# Reshaping an antibody against an acyl carrier protein

The target is an acyl carrier protein from Streptomycetaceae, a type of protein that ferries growing acyl chains between enzymes. The site lies mainly on the short helices and loops near its C-terminus.

Target: MTDQQQPAPAIHPRLRDLLVHELRIEPDALNPTSTLAAIGLDSLAEVELSVLLTEEFGTPVTEDQITGLHTLENLNRFFISTSQEG

Starting antibody Fv: VH: QVQLVQSGAEVKKPGASVKVSCKASGYTFTKTYMHWVRQAPGQGLEYMGWINPKSGDTNYAQKFQGRVTMTRDTSISTVYMEVRRLRSDDTAVYYCATLTFPGLVWGQGTLVTVSS VL: DIVMTQSPSSLSASVGDRVTITCRASQNEYGLLHWYQHEPGKAPKLLIYAADNLAGGVTSRFSGSGSGTDFTLTISTLQPEDFATYYCLQAYRNSVTFGGGTKVDIK

This is the structural model for those sequences.
């Protein structure tokens, strides 16, 4: 039986910018279903991302919390859900 | 790190008003919404509404429209929630909460008792 | 609007039992469902984030599963300190929705 799940939202433009320009992740690697490791987010990059997201949202974000999301899709859903349009 | 500290317990008579404060620390106050949730004795959590501390915009759950006012003072990183025309069924623990990764951080709660 | 339906609303169990609580969302928009434990007199405590991730400092007796519209919290071996009310919760930007709660009582 097929799941009636909605398609994953497109990667938020600001998140894409952080990943590509700040963390130098290859744009072609940004497949939503990929693990964070598979897109090139190693442990150093996760620390750097935690700092960038902390600055972006104004609340602490830890590397362990990012690791716990596992996939780019989940990171994107987190980013969208936490973003205040502005 | 992120911490929400609420004002102390209050005892009020029916028809009065109560104003609960929630002081935030450990994050940028203006970058995340403040939510208010209450729990009456023996009941589940009940959502009351939110305030955007940057703009001051608010949104109240339908049940609380017209009786609840949320305000903020950005200079002291504090949100206020006022319930007017209190009734006995407004007796509850009132919580402020703010969204962080990965979920809400909650204040310690403020018991408001409404009795004759 | 998203409606969160928890089952059961209450249950009685013995220490050592395996307890399963379900949460159904009216639509699958975000997949970021969280589970909270609420003990009287305390702030709600995050147990599970994003359906299946154990929050820091939470005992591994708790686990979460599910995707789409159906989610499950499991307590593998119920302990005396686990008698509380459990809530599923979604937050999306400025929207917070939670279920009606499941009260777990000692048998």

Numbering is sequential along each chain, and residues without a heavy-chain or light-chain label belong to the target. All structures and effects come from computation, not from experiment. Each mutant is compared with the reference, the best design so far.

## Heavy-chain leucine 99 to glutamate

In CDR-H3, this leucine only grazes Thr59, Ser81 and Thr82. The change is computed to be strongly unfavorable, and no reliable complex emerges. Burying a charge here is probably costly.

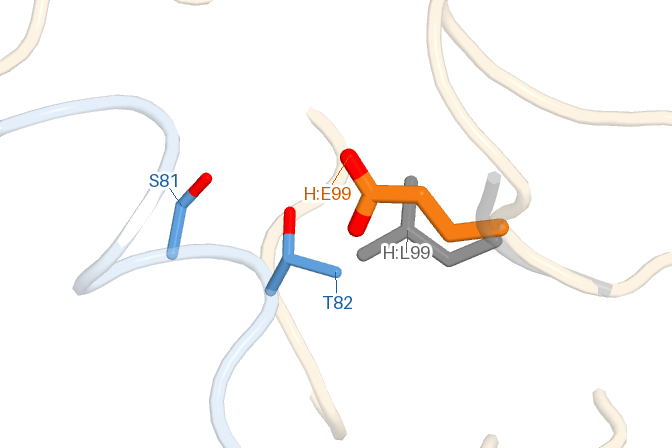
Heavy-chain leucine 99 to glutamate, overlaid on the earlier pose near Ser81 and Thr82, with the old side chain gray, the new orange and the target blue. These views use one predicted model apiece and draw its polar contacts as dashes; the discussion ignores those that don't recur across predictions.

## Heavy-chain threonine 100 to alanine

This CDR-H3 threonine rests against Thr59. The predicted effect is positive, and the mutant becomes the reference. Alanine keeps that contact, suggesting the hydroxyl is dispensable. Light-chain Tyr30 gains Ile80 while light-chain contacts with Gly68 loosen, so the benefit may be indirect.

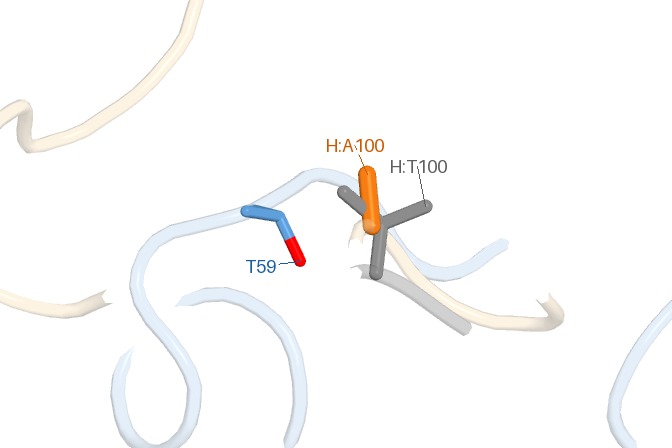
Heavy-chain threonine 100 to alanine, beside Thr59.

## Heavy-chain phenylalanine 101 to leucine; light-chain tyrosine 30 to lysine and tyrosine 49 to serine

Heavy-chain Phe101 (CDR-H3) lies against Val61, Gln65, Leu69 and Phe78, a largely hydrophobic patch. Light-chain Tyr30 (CDR-L1) touches Ile80, and light-chain Tyr49 (framework) skims Gly68 and its neighbors. The set is predicted to be very harmful, leaving the pose uncertain. Losing three aromatic rings may remove too much packing.

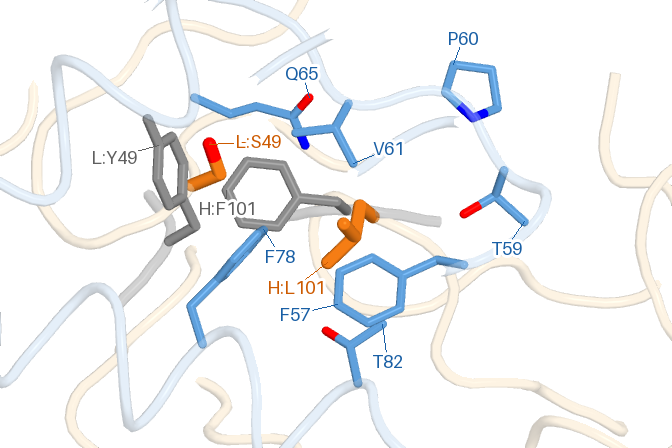
Heavy-chain phenylalanine 101 to leucine and light-chain tyrosine 49 to serine, with Val61, Gln65 and Phe78.

## Heavy-chain phenylalanine 101 to leucine

Here only the ring on the hydrophobic patch is replaced. The predicted effect is strongly negative, with no dependable pose. With these neighbors, the smaller leucine may fill the space poorly.

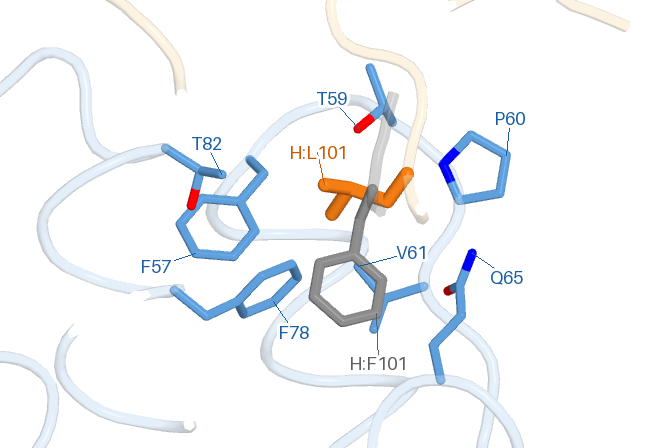
Heavy-chain phenylalanine 101 to leucine, near Val61, Gln65 and Phe78.

## Light-chain asparagine 53 to glycine and arginine 93 to tyrosine

The asparagine (CDR-L2) now only brushes Gly68 and Leu69, while the arginine (CDR-L3) leans on Gln84. The pair is computed to be favorable, and both changes enter the reference. Glycine contributes little contact, but tyrosine lies along Ser83 and Gln84 and forms a backbone hydrogen bond with Ser81. Its flat ring may suit this loop, though neither change is isolated.

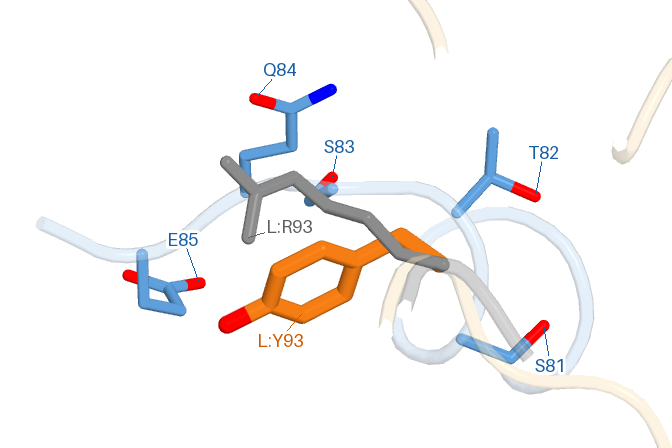
Light-chain arginine 93 to tyrosine, along Ser81 to Glu85.

## Heavy-chain leucine 99 to methionine and phenylalanine 101 to leucine; light-chain glycine 31 to threonine

Heavy-chain Leu99 now contacts Thr82, heavy-chain Phe101 covers the patch, and light-chain Gly31 (CDR-L1) grazes Ser81. This mutant is predicted to be very harmful. Methionine keeps Thr82 and threonine skims Arg77, but the new leucine loses Leu69, which may explain part of the decline.

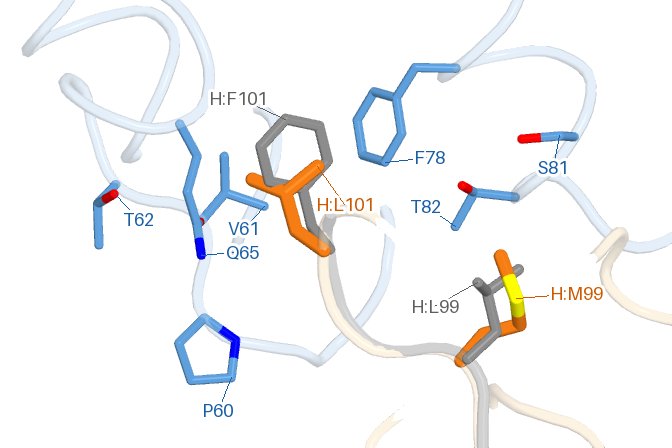
Heavy-chain leucine 99 to methionine and phenylalanine 101 to leucine, near Val61, Phe78 and Thr82.

## Heavy-chain tyrosine 27 to leucine and phenylalanine 101 to leucine

The tyrosine (CDR-H1) sits against Thr59, and the phenylalanine on the patch. The predicted effect is negative. Both leucines retain their predecessors' partners, so the contacts do not explain the loss.

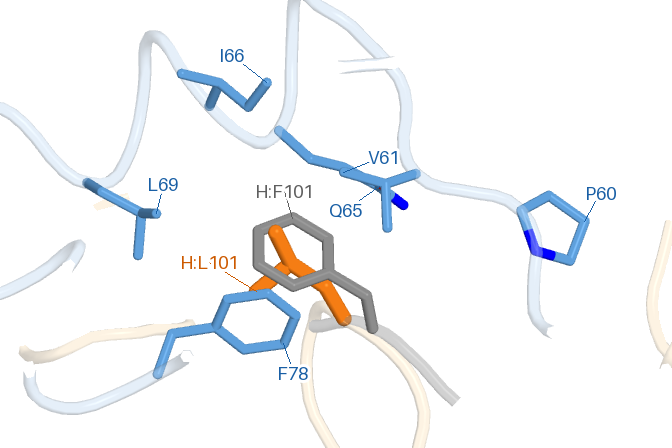
Heavy-chain phenylalanine 101 to leucine, with Val61, Gln65, Leu69 and Phe78.

## Heavy-chain threonine 28 to valine and phenylalanine 101 to tyrosine; light-chain tyrosine 93 to leucine

The threonine (CDR-H1) pairs backbones with Gly58, the phenylalanine covers the patch, and the tyrosine lines Ser83 and Gln84. The combination is computed to be highly unfavorable and yields no trustworthy pose. A hydroxyl in the hydrophobic patch is one possible cause.

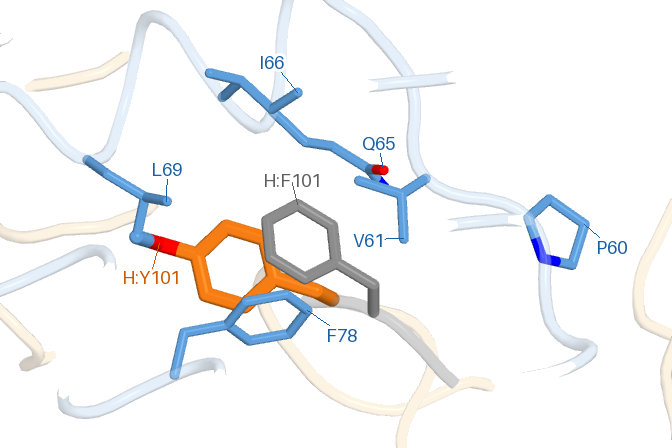
Heavy-chain phenylalanine 101 to tyrosine, near Val61, Leu69 and Phe78.

## Light-chain glycine 53 to asparagine, tyrosine 92 to aspartate and tyrosine 93 to arginine

The glycine grazes Gly68, while the CDR-L3 tyrosines cover Ser81, Ser83 and Gln84. These changes, two of them reversions, are predicted to be harmful. Aspartate keeps Ser81, and arginine reaches Glu85 but loses Ser83. Light-chain contacts with Gln65 and Asn74 also disappear, suggesting a looser fit.

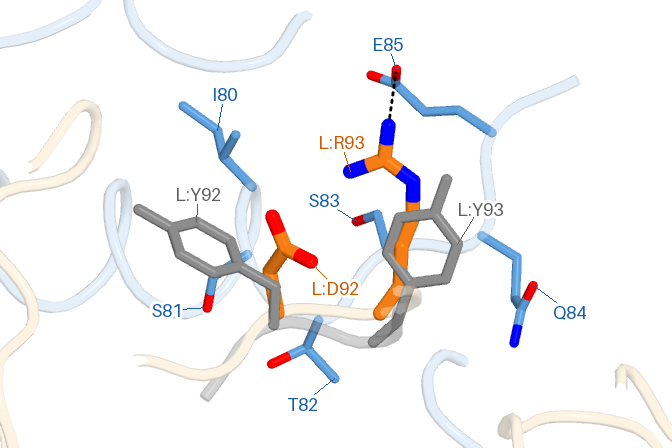
Light-chain tyrosine 92 to aspartate and tyrosine 93 to arginine, along Ile80 to Glu85.

## Heavy-chain lysine 31 to methionine; light-chain tyrosine 93 to serine

The CDR-H1 lysine hydrogen-bonds to the Glu55 backbone and touches Phe57 and Gln84; the tyrosine lines Ser83 and Gln84. The predicted effect is sharply negative, with the complex left unresolved. Methionine cannot replace the amine's hydrogen bond, and serine offers little surface, so either may contribute.

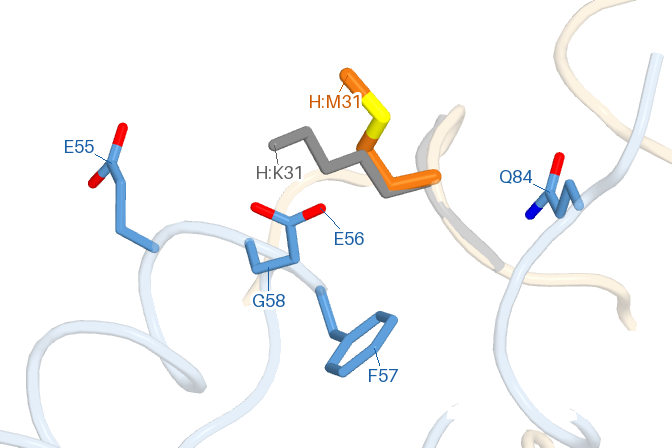
Heavy-chain lysine 31 to methionine, overlaid on the earlier pose near Glu55, Phe57 and Gln84.

## Light-chain tyrosine 30 to tryptophan, glycine 31 to isoleucine and alanine 91 to glycine

The tyrosine now only skims Arg77, while the glycine and the CDR-L3 alanine graze Ser81. The mutant is computed to be unfavorable. Tryptophan gains packing with Pro9 and Arg77, but the other new residues remain marginal, and light-chain Leu32 loses Asn74. Added bulk may disturb CDR-L1.

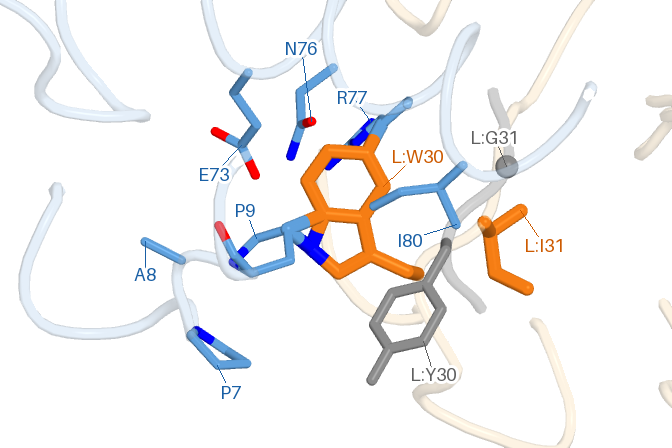
Light-chain tyrosine 30 to tryptophan and glycine 31 to isoleucine, near Pro9, Arg77 and Ile80.

## Heavy-chain phenylalanine 101 to leucine, in the updated reference

The ring still covers Val61, Gln65, Leu69 and Phe78. Replacing it is again predicted to be very harmful, with no credible pose. The adopted light-chain changes apparently do not compensate.

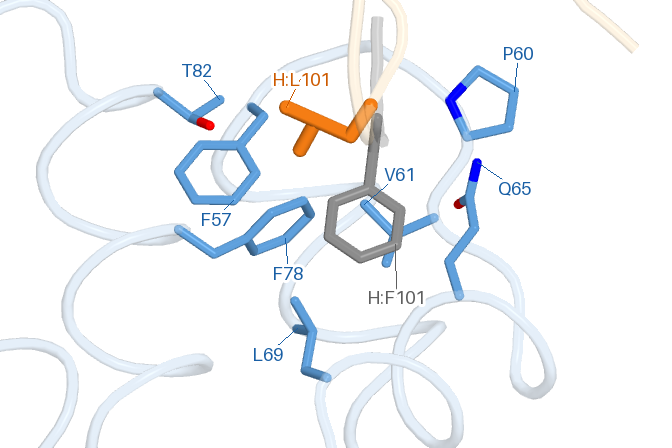
Heavy-chain phenylalanine 101 to leucine, facing Val61, Leu69 and Phe78.

## Light-chain tyrosine 49 to asparagine

This framework tyrosine now hydrogen-bonds to the Gln65 backbone and lies against Gln65, Gly68 and Leu69. The change is predicted to be harmless but brings no gain, so the reference stays. Asparagine hardly reaches the target; new heavy-chain contacts with Phe57 and Phe78 may offset that.

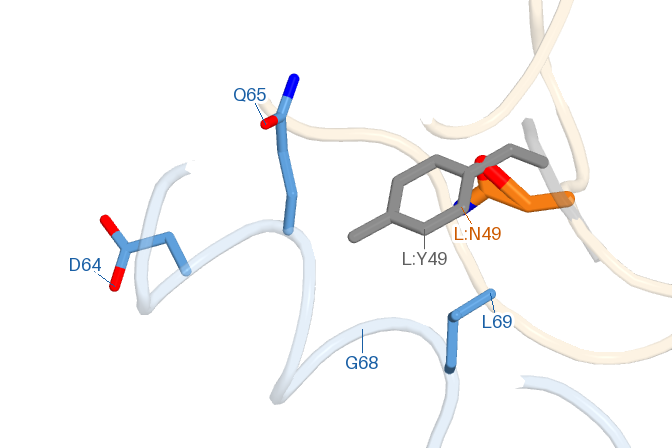
Light-chain tyrosine 49 to asparagine, beside Gln65, Gly68 and Leu69.

## Heavy-chain leucine 99 to glutamine; light-chain tyrosine 93 to histidine

The leucine contacts Thr82, and the tyrosine follows Ser81, Ser83 and Gln84. The predicted effect is negative. Yet glutamine adds a hydrogen bond to Thr82, and histidine one to the Ser83 backbone. These bonds may not repay the cost of removing polar groups from water.

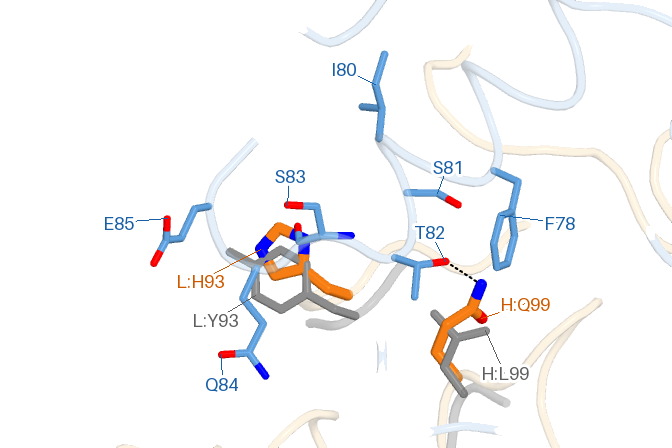
Heavy-chain leucine 99 to glutamine and light-chain tyrosine 93 to histidine, along Ser81 to Gln84.

## Heavy-chain leucine 99 to glycine; light-chain tyrosine 30 to tryptophan

The leucine rests on Thr82, and the tyrosine brushes Arg77. This pair is computed to be strongly unfavorable, and the pose shifts. Tryptophan spreads over Pro7, Ala8, Pro9 and Arg77, but glycine loses Thr82, perhaps leaving CDR-H3 unsupported.

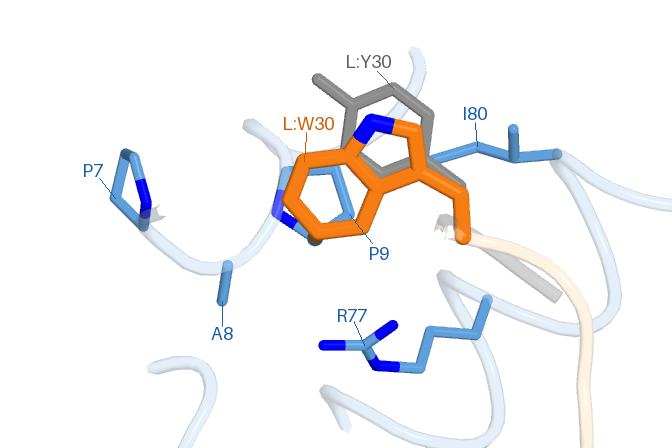
Light-chain tyrosine 30 to tryptophan, near Pro7 to Pro9 and Arg77.

## Heavy-chain phenylalanine 101 to leucine and proline 102 to valine; light-chain tyrosine 30 to aspartate

The phenylalanine covers the patch, the adjacent proline touches Gln65, and the tyrosine skims Arg77. Together the changes are predicted to be helpful, and all enter the reference. Leucine and valine preserve the old contacts. Aspartate meets Pro9 and Ile80, and its backbone hydrogen-bonds to Arg77.

Valine may let the loop seat leucine better, and aspartate's charge may complement Arg77. Since leucine alone fares badly, the gain seems to depend on one or both partners.

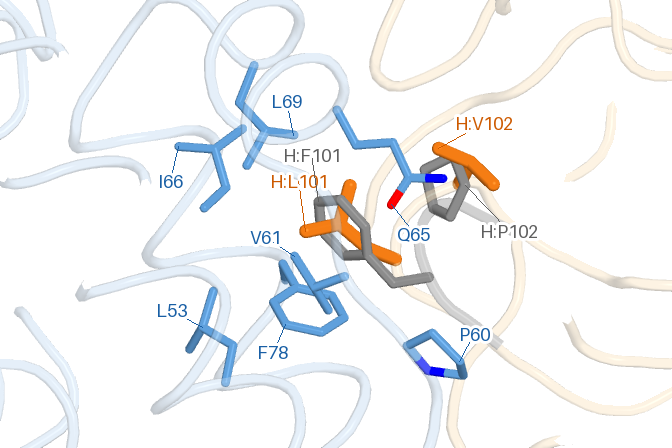
Heavy-chain phenylalanine 101 to leucine and proline 102 to valine, with Val61, Gln65, Leu69 and Phe78.

## Heavy-chain lysine 31 to histidine and valine 102 to serine; light-chain alanine 91 to threonine

The lysine bonds to the Glu55 backbone, the valine touches Gln65, and the alanine grazes Ser81. The predicted effect is strongly negative, and the docking becomes uncertain. Histidine lacks lysine's reach and serine lacks valine's nonpolar surface, but their shares are unknown.

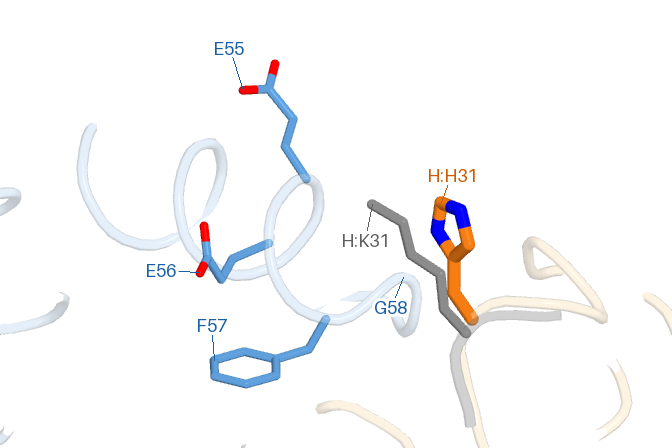
Heavy-chain lysine 31 to histidine, overlaid on the earlier pose near Glu55 to Gly58.

## Light-chain tyrosine 92 to phenylalanine and tyrosine 93 to phenylalanine

These rings cover Ser81 through Gln84. Removing their hydroxyls is computed to be highly unfavorable, with no convincing pose. The reference contacts do not explain this, though the polar loop may suit tyrosine better.

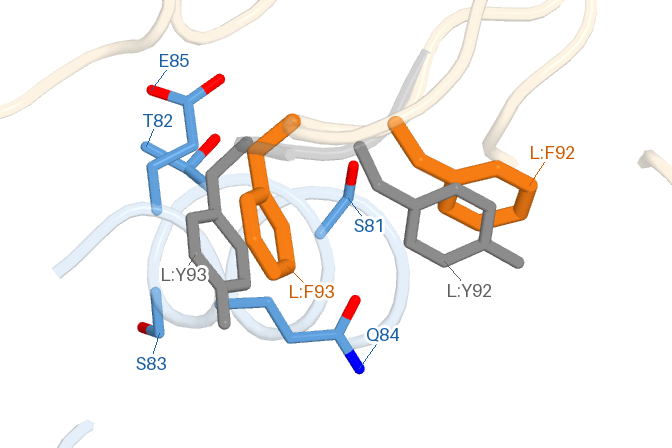
Light-chain tyrosines 92 and 93 to phenylalanine, along Ser81 to Glu85.

## What the predictions favor

The best design carries heavy-chain Ala100, Leu101 and Val102 with light-chain Asp30, Gly53 and Tyr93. It is computed to be far more favorable than the start, with a confidently modelled interface.

Final design: VH: QVQLVQSGAEVKKPGASVKVSCKASGYTFTKTYMHWVRQAPGQGLEYMGWINPKSGDTNYAQKFQGRVTMTRDTSISTVYMEVRRLRSDDTAVYYCATLALVGLVWGQGTLVTVSS VL: DIVMTQSPSSLSASVGDRVTITCRASQNEDGLLHWYQHEPGKAPKLLIYAADGLAGGVTSRFSGSGSGTDFTLTISTLQPEDFATYYCLQAYYNSVTFGGGTKVDIK

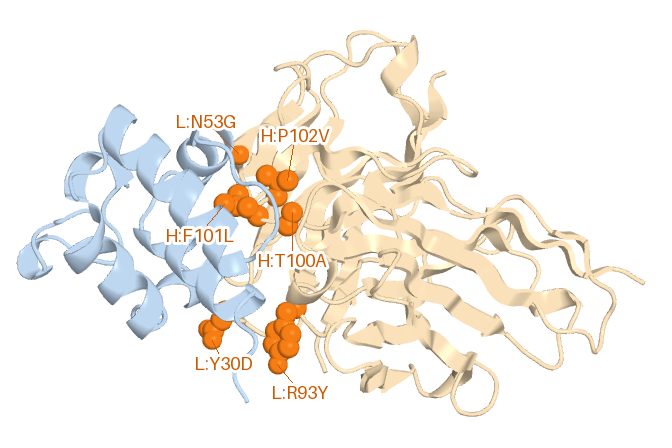
The final complex, with the target pale blue, the antibody pale orange and changed side chains as orange spheres.

The predictions favor a nonpolar CDR-H3: heavy-chain Leu99 against Thr82, a small heavy-chain Ala100, and a hydrophobic heavy-chain residue 101 on Val61, Leu69 and Phe78. Phenylalanine serves there, while leucine is favored only alongside heavy-chain Val102 and light-chain Asp30.

Around this core, the favored design keeps the long, basic heavy-chain Lys31 at the Glu55 backbone, light-chain Asp30 near Arg77, and light-chain Tyr92 and Tyr93 along Ser81 to Gln84. Most of these preferences rest on combined changes. Light-chain position 49 appears more forgiving.

The predictions argue against a charge at heavy-chain position 99, leucine at heavy-chain position 101 on its own, and removing both CDR-L3 hydroxyls. Mutants with tryptophan at light-chain position 30 or extra polar bonds at Thr82 and Ser83 also fall behind, so added contacts alone do not make a better design.